The target is a DUF1850 domain-containing protein from Jeotgalicoccus, and the sequence used may be a single domain of it. The site is a largely hydrophobic patch where helices from the two ends of the chain lie beside short stretches of strand. An 80-residue minibinder meets it with two helices. All structures and binding effects described here are computed, not measured.

Target sequence: MLLFLILKRVEYIKISGEDGHVENIYTDTFEIHWIHSVEKEEWYETYEIRENKLFITKSSFKTYGAGVPTDVKYKSKINDDGFVELTINQFRESLLLTVSSNVETTIHYETIDLKLYEIYENYSSVEVSVESIPLILYLFRI

Starting binder: NEEEEEFDSFLSFFLEQARPIAKKLKSSSDDDDDDDDKEDKDEMKKELLRSLSDIYNFAIEKGNPSLASSALSLMQMVQQ

In silico complex, binder last:
Amino acid sequence: MLLFLILKRVEYIKISGEDGHVENIYTDTFEIHWIHSVEKEEWYETYEIRENKLFITKSSFKTYGAGVPTDVKYKSKINDDGFVELTINQFRESLLLTVSSNVETTIHYETIDLKLYEIYENYSSVEVSVESIPLILYLFRI
Amino acid sequence: NEEEEEFDSFLSFFLEQARPIAKKLKSSSDDDDDDDDKEDKDEMKKELLRSLSDIYNFAIEKGNPSLASSALSLMQMVQQ
């Protein structure tokens, strides 16, 4: 029983900037959002953790000005908010994102908007990956 | 802060409870007759070392040298 707390691991999302700044997000699922500053067109991608890796489930965008993805094999529908929603269902080892205030690069999870362009230097890269910690450290985080 | 000191004491207690298990893993690796048992023990050893390393880094970040020493001692025991 006591050894379980040390050996059991909890998966989370680690965001690492070029300057060494790290944000840790303890969540199973999240979205990455972008907004064009001029036309105010939104798009976002939906991710979850599967098999200790990132798993993109959906890509969602407005019909106007967004363009249609080039790969027509993905199933599509219009969601309740009027977005075109593509089912992707693919693994990613990690993501390398360029942070930009022009497109307001944001990670949304639960009820929180983590505005990366307010945390990291504009036009810098951040790496998004899955990490883990022992359950005992997770229970006493913060 | 009292809550941080209580957690650090609690974590130190958990590390000391793991010490007999670390000794058992060390001695068992010399006498493996079953492939399944050997692979299970090697995997548990690797997972224990990984978790002890995470606890060590936590202790360093918190500025707790006693906890860091305890974690390092267990890591060294498991590796011998």

Every edit is in the binder. Each mutant is built on and compared with the baseline, the best design so far.

Q: What does K23I do, given that Lys23 in binder helix 1 has no lasting contact with the target?

A: The mutant ranks about the same, and the baseline stays. Ile23 makes no contact either, so trading charge for a hydrophobic group here seems to matter little.

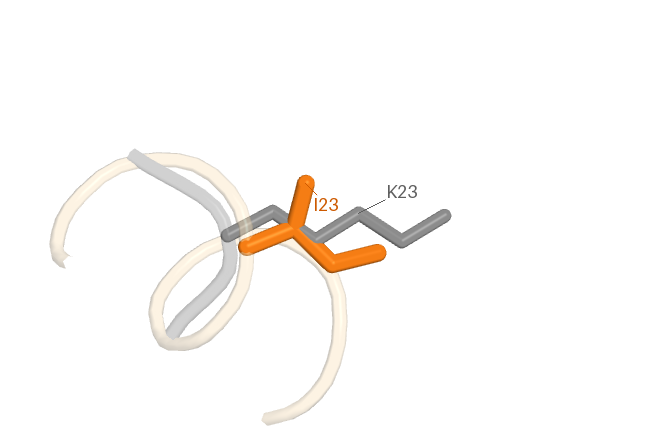
K23I, with the old side chain in gray and the new in orange; target residues, blue in these close-ups, are too distant to be drawn. Here and below, any dashes link polar atoms that lie close in one sampled model; some don't hold up in repeat predictions, and the text doesn't count them.

Q: How does F14H+S51F fare? Phe14 rests against target Leu2, Leu5 and Ile136. Ser51, in helix 2, touches target Ile6 and Pro134 and hydrogen-bonds to Arg9 and the Ile6 backbone.

A: It ranks worse and is dropped, with no reliable placement on the target. Phenylalanine cannot make serine's hydrogen bonds and may be too bulky, though this pair alone cannot assign blame.

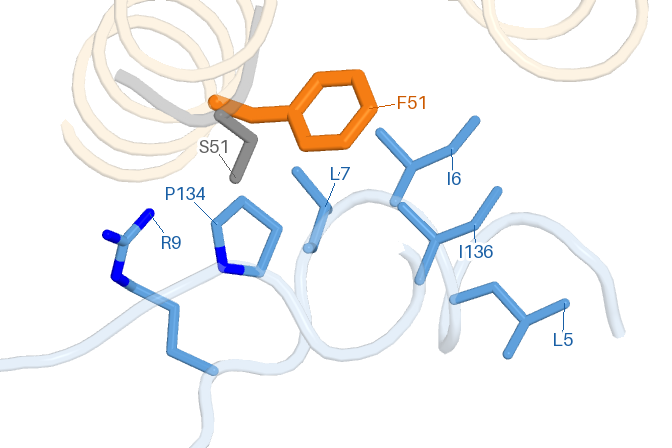
S51F, with target Leu5, Ile6, Leu7, Arg9, Pro134 and Ile136.

Q: What about L48I+R50N? Leu48 touches target Leu7, while Arg50 lies against target Arg9, despite their like charges, and hydrogen-bonds to Ser132.

A: The mutant is predicted to bind more weakly and is discarded. Its position is uncertain. Asparagine removes the charge repulsion but may be too short to reach target Ser132, and isoleucine may fit Leu7 differently.

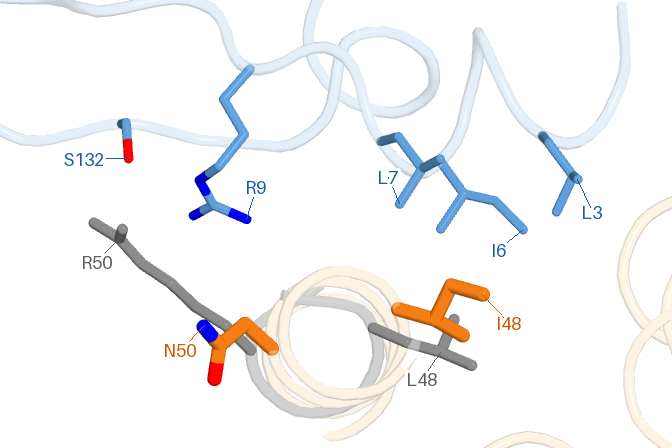
L48I+R50N, with target Leu3, Ile6, Leu7, Arg9 and Ser132.

Q: What happens with L11A, which shortens a leucine touching target Ile136?

A: Predicted binding is essentially unchanged, so the baseline stands. Ala11 loses the contact, suggesting that it contributes little in this design.

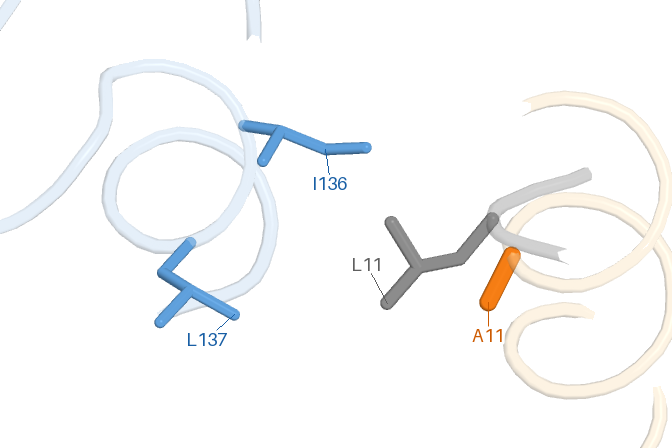
L11A, with target Ile136 and Leu137.

Q: How does L48I+R50I compare? It again alters the leucine on target Leu7 and the arginine beside target Arg9 and Ser132.

A: It scores below the baseline and is set aside, without a dependable binding mode. Isoleucine cannot hydrogen-bond to target Ser132, but because both Arg50 mutants also carry L48I, that shared edit could explain both results.

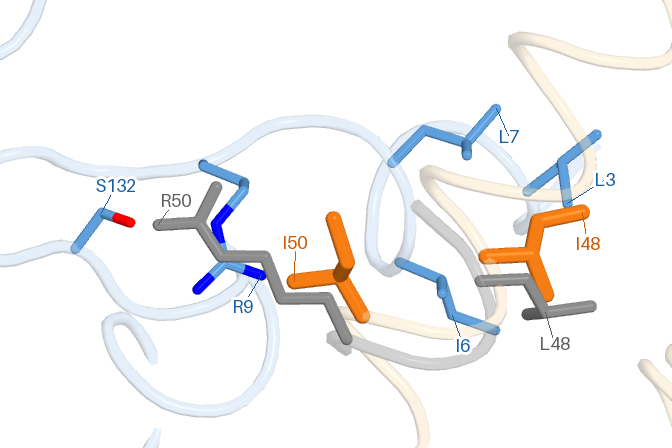
L48I+R50I, with target Leu3, Ile6, Leu7, Arg9 and Ser132.

Q: What follows from I21M+I55D, where Ile21 touches target Leu3 and Ile55 touches target Leu137?

A: The pair is expected to hurt and is not kept. The model cannot settle where the binder sits. Methionine remains hydrophobic, whereas aspartate would put a charge against a nonpolar surface, making I55D the likelier cause.

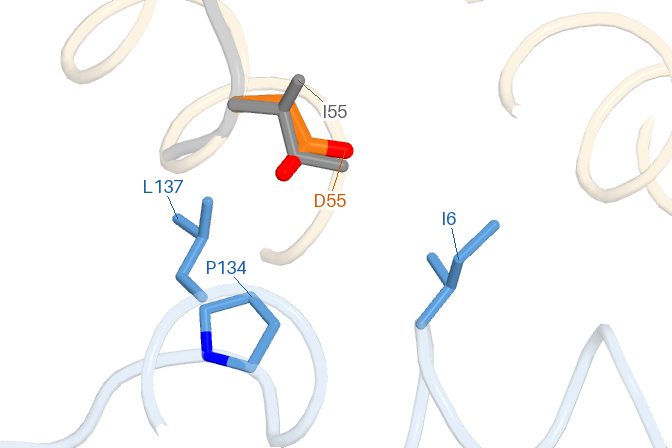
I55D laid onto the earlier design's pose, with target Ile6, Pro134 and Leu137.

Q: What does F10Y+F14Y do? Phe10 touches target Phe140, and Phe14 touches target Leu2, Leu5 and Ile136.

A: It scores level with the baseline, which remains. Tyr10 loses hold of target Phe140, while Tyr14 keeps the old contacts and adds Ile6. The loss and gain may offset each other.

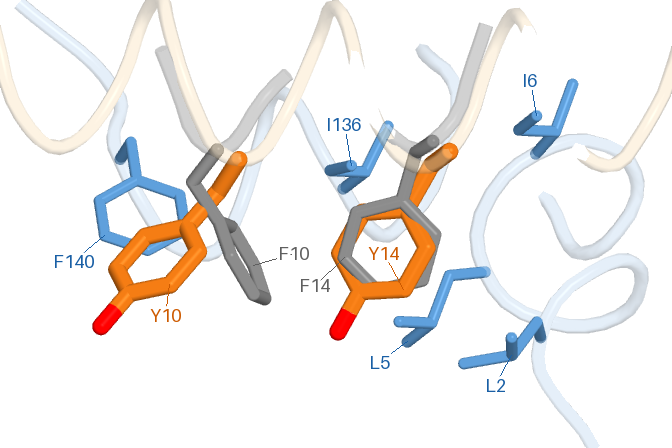
F10Y+F14Y, with target Leu2, Leu5, Ile6, Ile136 and Phe140.

Q: And L48A+F58S, which shrinks the side chains on target Leu7 and Leu137, respectively?

A: This mutant ranks worse and is dropped. No clear docking emerges. Both edits remove hydrophobic surface from helix 2, probably leaving it too little to hold the target's leucines.

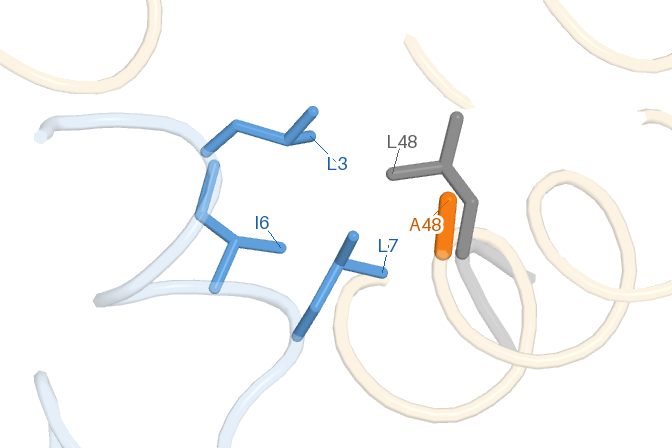
L48A, with target Leu3, Ile6 and Leu7.

Q: What is the effect of A18E+L48V? Ala18 just grazes target Leu3 and Ile6, and Leu48 meets target Leu7.

A: The edits are predicted to destabilize the complex and are discarded. With the placement uncertain, the reason is a guess: glutamate may crowd a charge among hydrophobic residues, and valine may fall short of target Leu7.

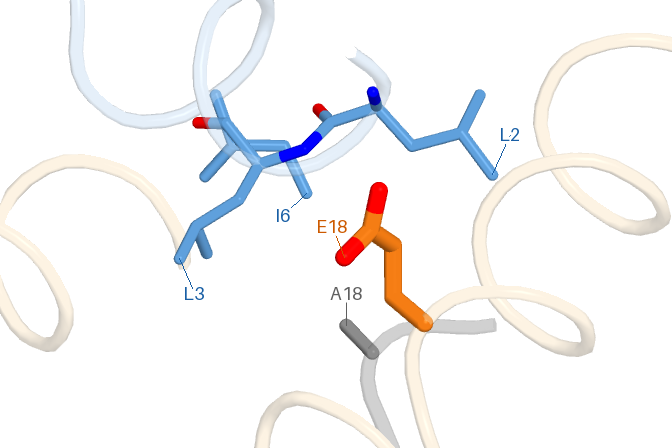
A18E, with target Leu2, Leu3 and Ile6.

Q: What does F14H do alone, replacing the ring on target Leu2, Leu5 and Ile136?

A: It is predicted to bind more tightly and becomes the baseline. His14 keeps target Leu5 and Ile136 but loses Leu2. Meanwhile binder Phe7 gains target Leu137, and binder Phe10 gains target Leu5 and Ile136. The smaller ring may let helix 1 settle more snugly. This also points to S51F as the liability in the earlier pair.

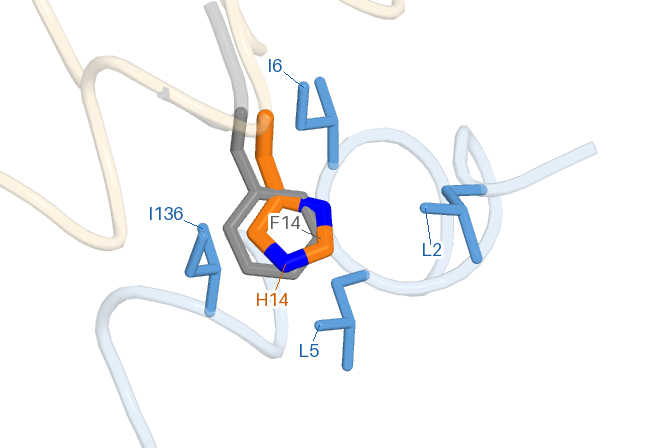
F14H, with target Leu2, Leu5, Ile6 and Ile136.

Q: How does F10M+R50K fare? Phe10 now touches target Leu5 and Ile136, and Arg50 still meets target Arg9 and Ser132.

A: It scores below the baseline and is not carried forward. The predicted arrangement is unreliable. Lysine keeps the repulsive charge but lacks arginine's flat, hydrogen-bonding tip, and methionine lacks the ring, so either edit could be responsible.

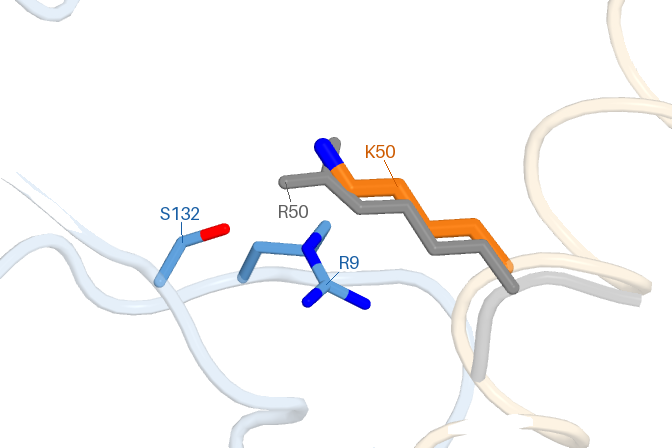
R50K, with target Arg9 and Ser132.

Q: What about H14L+M44F? His14 touches target Leu5 and Ile136, while Met44 has no persistent contact.

A: The mutant ranks better and takes over as the baseline. Leu14 reaches target Leu2, Leu5, Ile6 and Ile136, and Phe44 meets target Leu7. Binder Phe13 also gains target Leu2 and binder Phe58 gains target Phe140, though binder Ser51 leaves target Pro134. Fuller hydrophobic coverage is the likely reason, but neither edit can claim it alone.

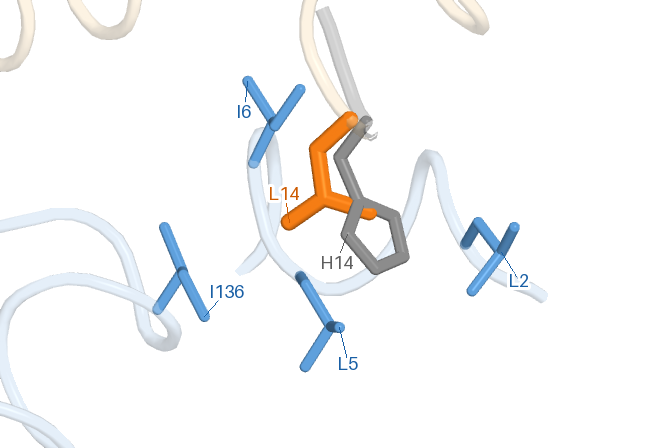
H14L, with target Leu2, Leu5, Ile6 and Ile136.

Q: What comes of S51Q+F58Y? Ser51 hydrogen-bonds to target Arg9 and the Ile6 backbone, and Phe58 lies on target Leu137 and Phe140.

A: Predicted binding is much weaker, and the mutant is dropped. It has no well-defined position. Glutamine can hydrogen-bond but may not fit serine's space, while tyrosine brings a hydroxyl to a hydrophobic patch.

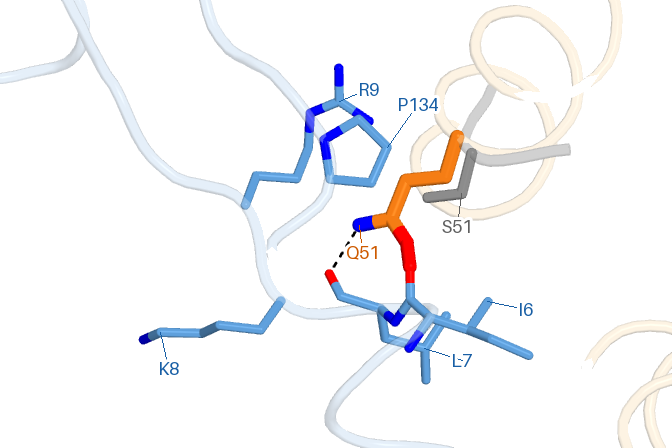
S51Q, with target Ile6, Leu7, Lys8, Arg9 and Pro134.

Q: How does F10I+L11T compare, with Phe10 on target Leu5 and Ile136, and Leu11 also on Ile136?

A: It ranks worse, leaving the baseline in place. Ile10 touches target Phe140 instead, and Thr11 only brushes Ile136. Binder Gln17 replaces binder Phe13 on target Leu2, and binder Phe58 loses target Phe140. Since L11A was tolerated earlier, the lost ring at position 10 is the stronger suspect.

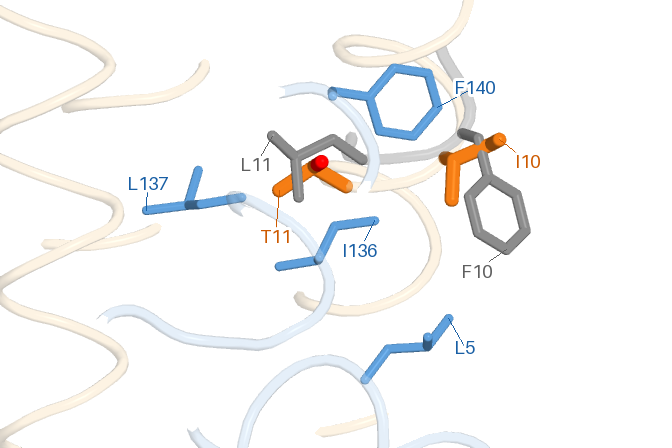
F10I+L11T, with target Leu5, Ile136, Leu137 and Phe140.

Q: What does A18R+F44H do? Ala18 sits at the edge of contact with target Leu3 and Ile6, and Phe44 covers target Leu7.

A: It scores far below the baseline and is discarded, with no trustworthy placement. Arginine, like glutamate before it, may be too large and charged for position 18, and histidine offers target Leu7 a more polar partner.

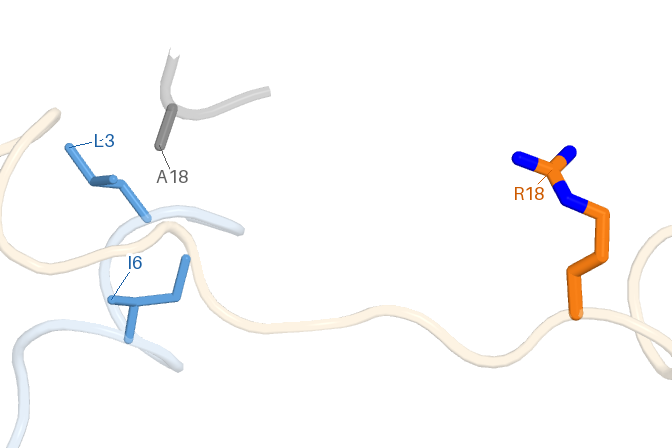
A18R laid onto the earlier design's pose, with target Leu3 and Ile6.

Q: And E16S+I21A, where Glu16 makes no lasting contact and Ile21 touches target Leu3?

A: The pair is expected to hurt greatly and is not kept. Ser16 stays clear of the target, and Ala21 hardly reaches Leu3. That thinner contact is a plausible cause, although serine may also weaken the binder's helix.

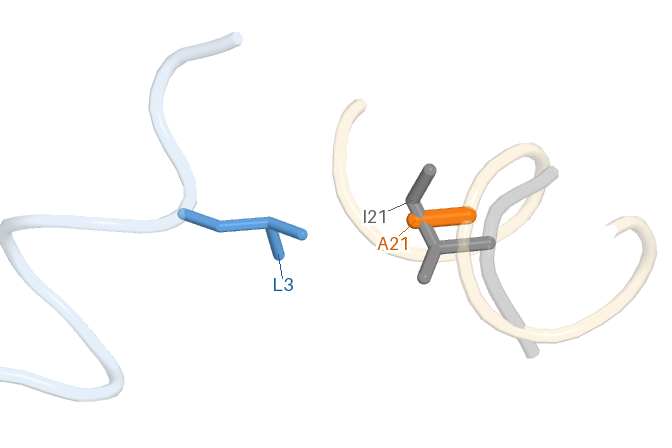
I21A, with target Leu3.

Q: What happens with L14W+Q17L? Leu14 nestles among target Leu2, Leu5, Ile6 and Ile136, and Gln17 skims Leu2.

A: The mutant ranks far worse and is dropped. Its binding mode is unresolved. Tryptophan may overfill a spot that accepts leucine and single rings, though Q17L could contribute.

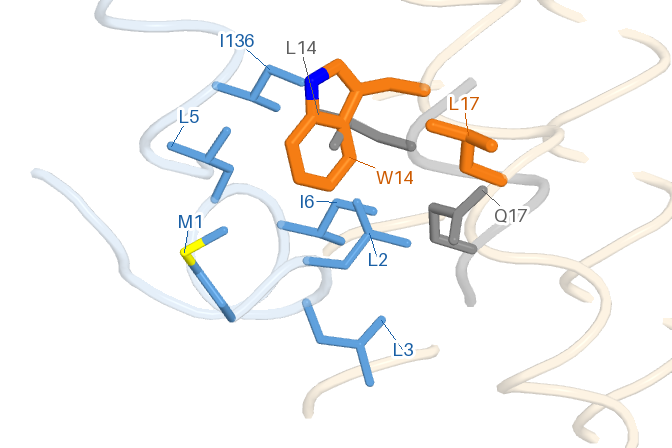
L14W+Q17L, with target Met1, Leu2, Leu3, Leu5, Ile6 and Ile136.

Q: What about F7Y+D54E? Phe7 touches target Ile136, Leu137 and Phe140, while Asp54 forms a salt bridge with target Arg9 and touches Pro134.

A: These edits are predicted to destabilize the complex severely and are set aside. Glu54 preserves both interactions, but Tyr7 retains only target Phe140. The added hydroxyl may displace the ring, although the longer acid could also shift the fit.

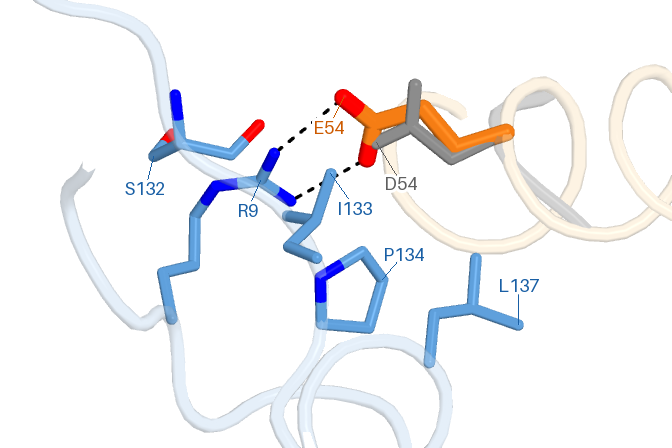
D54E, with target Arg9, Ser132, Ile133, Pro134 and Leu137.

Q: How does D8F+S9A fare, changing two helix 1 residues with no regular target contact?

A: It scores above the baseline and replaces it. Neither new side chain engages the target, yet binder Phe58 gains target Arg141, and binder Lys62 reaches target Phe140 while nearing the like-charged Arg141. Direct contacts do not explain the gain. Both new residues favor helices more than the old ones, so a steadier binder is one possibility.

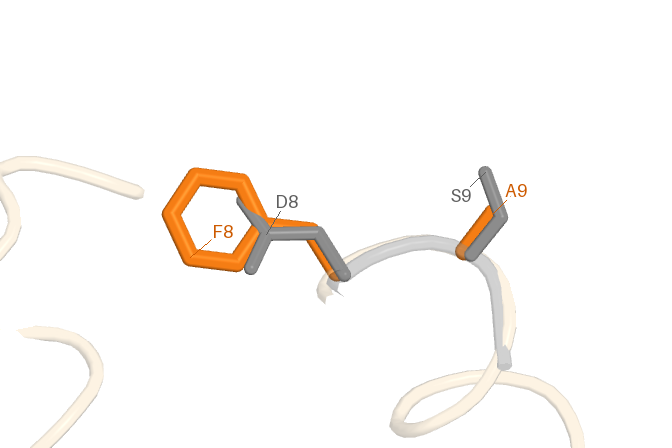
D8F+S9A, with no target residue close enough to be drawn.

That mutant is the best overall. It carries D8F+S9A+F14L+M44F relative to the start, ranks far better, and has a confidently modelled interface.

Final binder: NEEEEEFFAFLSFLLEQARPIAKKLKSSSDDDDDDDDKEDKDEFKKELLRSLSDIYNFAIEKGNPSLASSALSLMQMVQQ

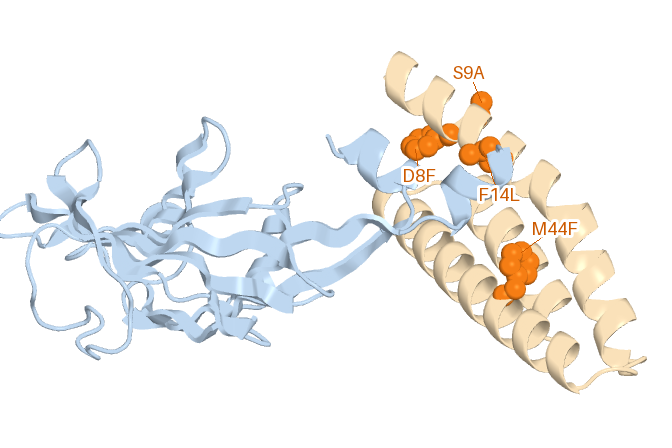
The whole final complex, with the target pale blue, the binder pale orange and side chains that differ from the start as orange spheres.

For this target, the predictions favor broad hydrophobic coverage by well-fitting side chains. On binder helix 1, that means phenylalanines at 7 and 10 against the target's Ile136 region, leucine at 14 among target Leu2, Leu5, Ile6 and Ile136, a small residue at 18, and isoleucine at 21 on target Leu3. On helix 2, Phe44 and Leu48 cover target Leu7, Ile55 meets target Ile6, and Phe58 spans target Leu137, Phe140 and Arg141.

The favored polar contacts center on target Arg9, which pairs with binder Asp54 and the small Ser51, while binder Arg50 hydrogen-bonds to target Ser132. Binder Glu61 adds a salt bridge to target Arg141. Binder positions 11 and 23 appear tolerant. The predictions argue against charges at 18 or 55, bulk at 51, tryptophan at 14, tyrosine at 7 or 58, and trimming 21, 48 or 58, though each of these warnings rests on paired edits.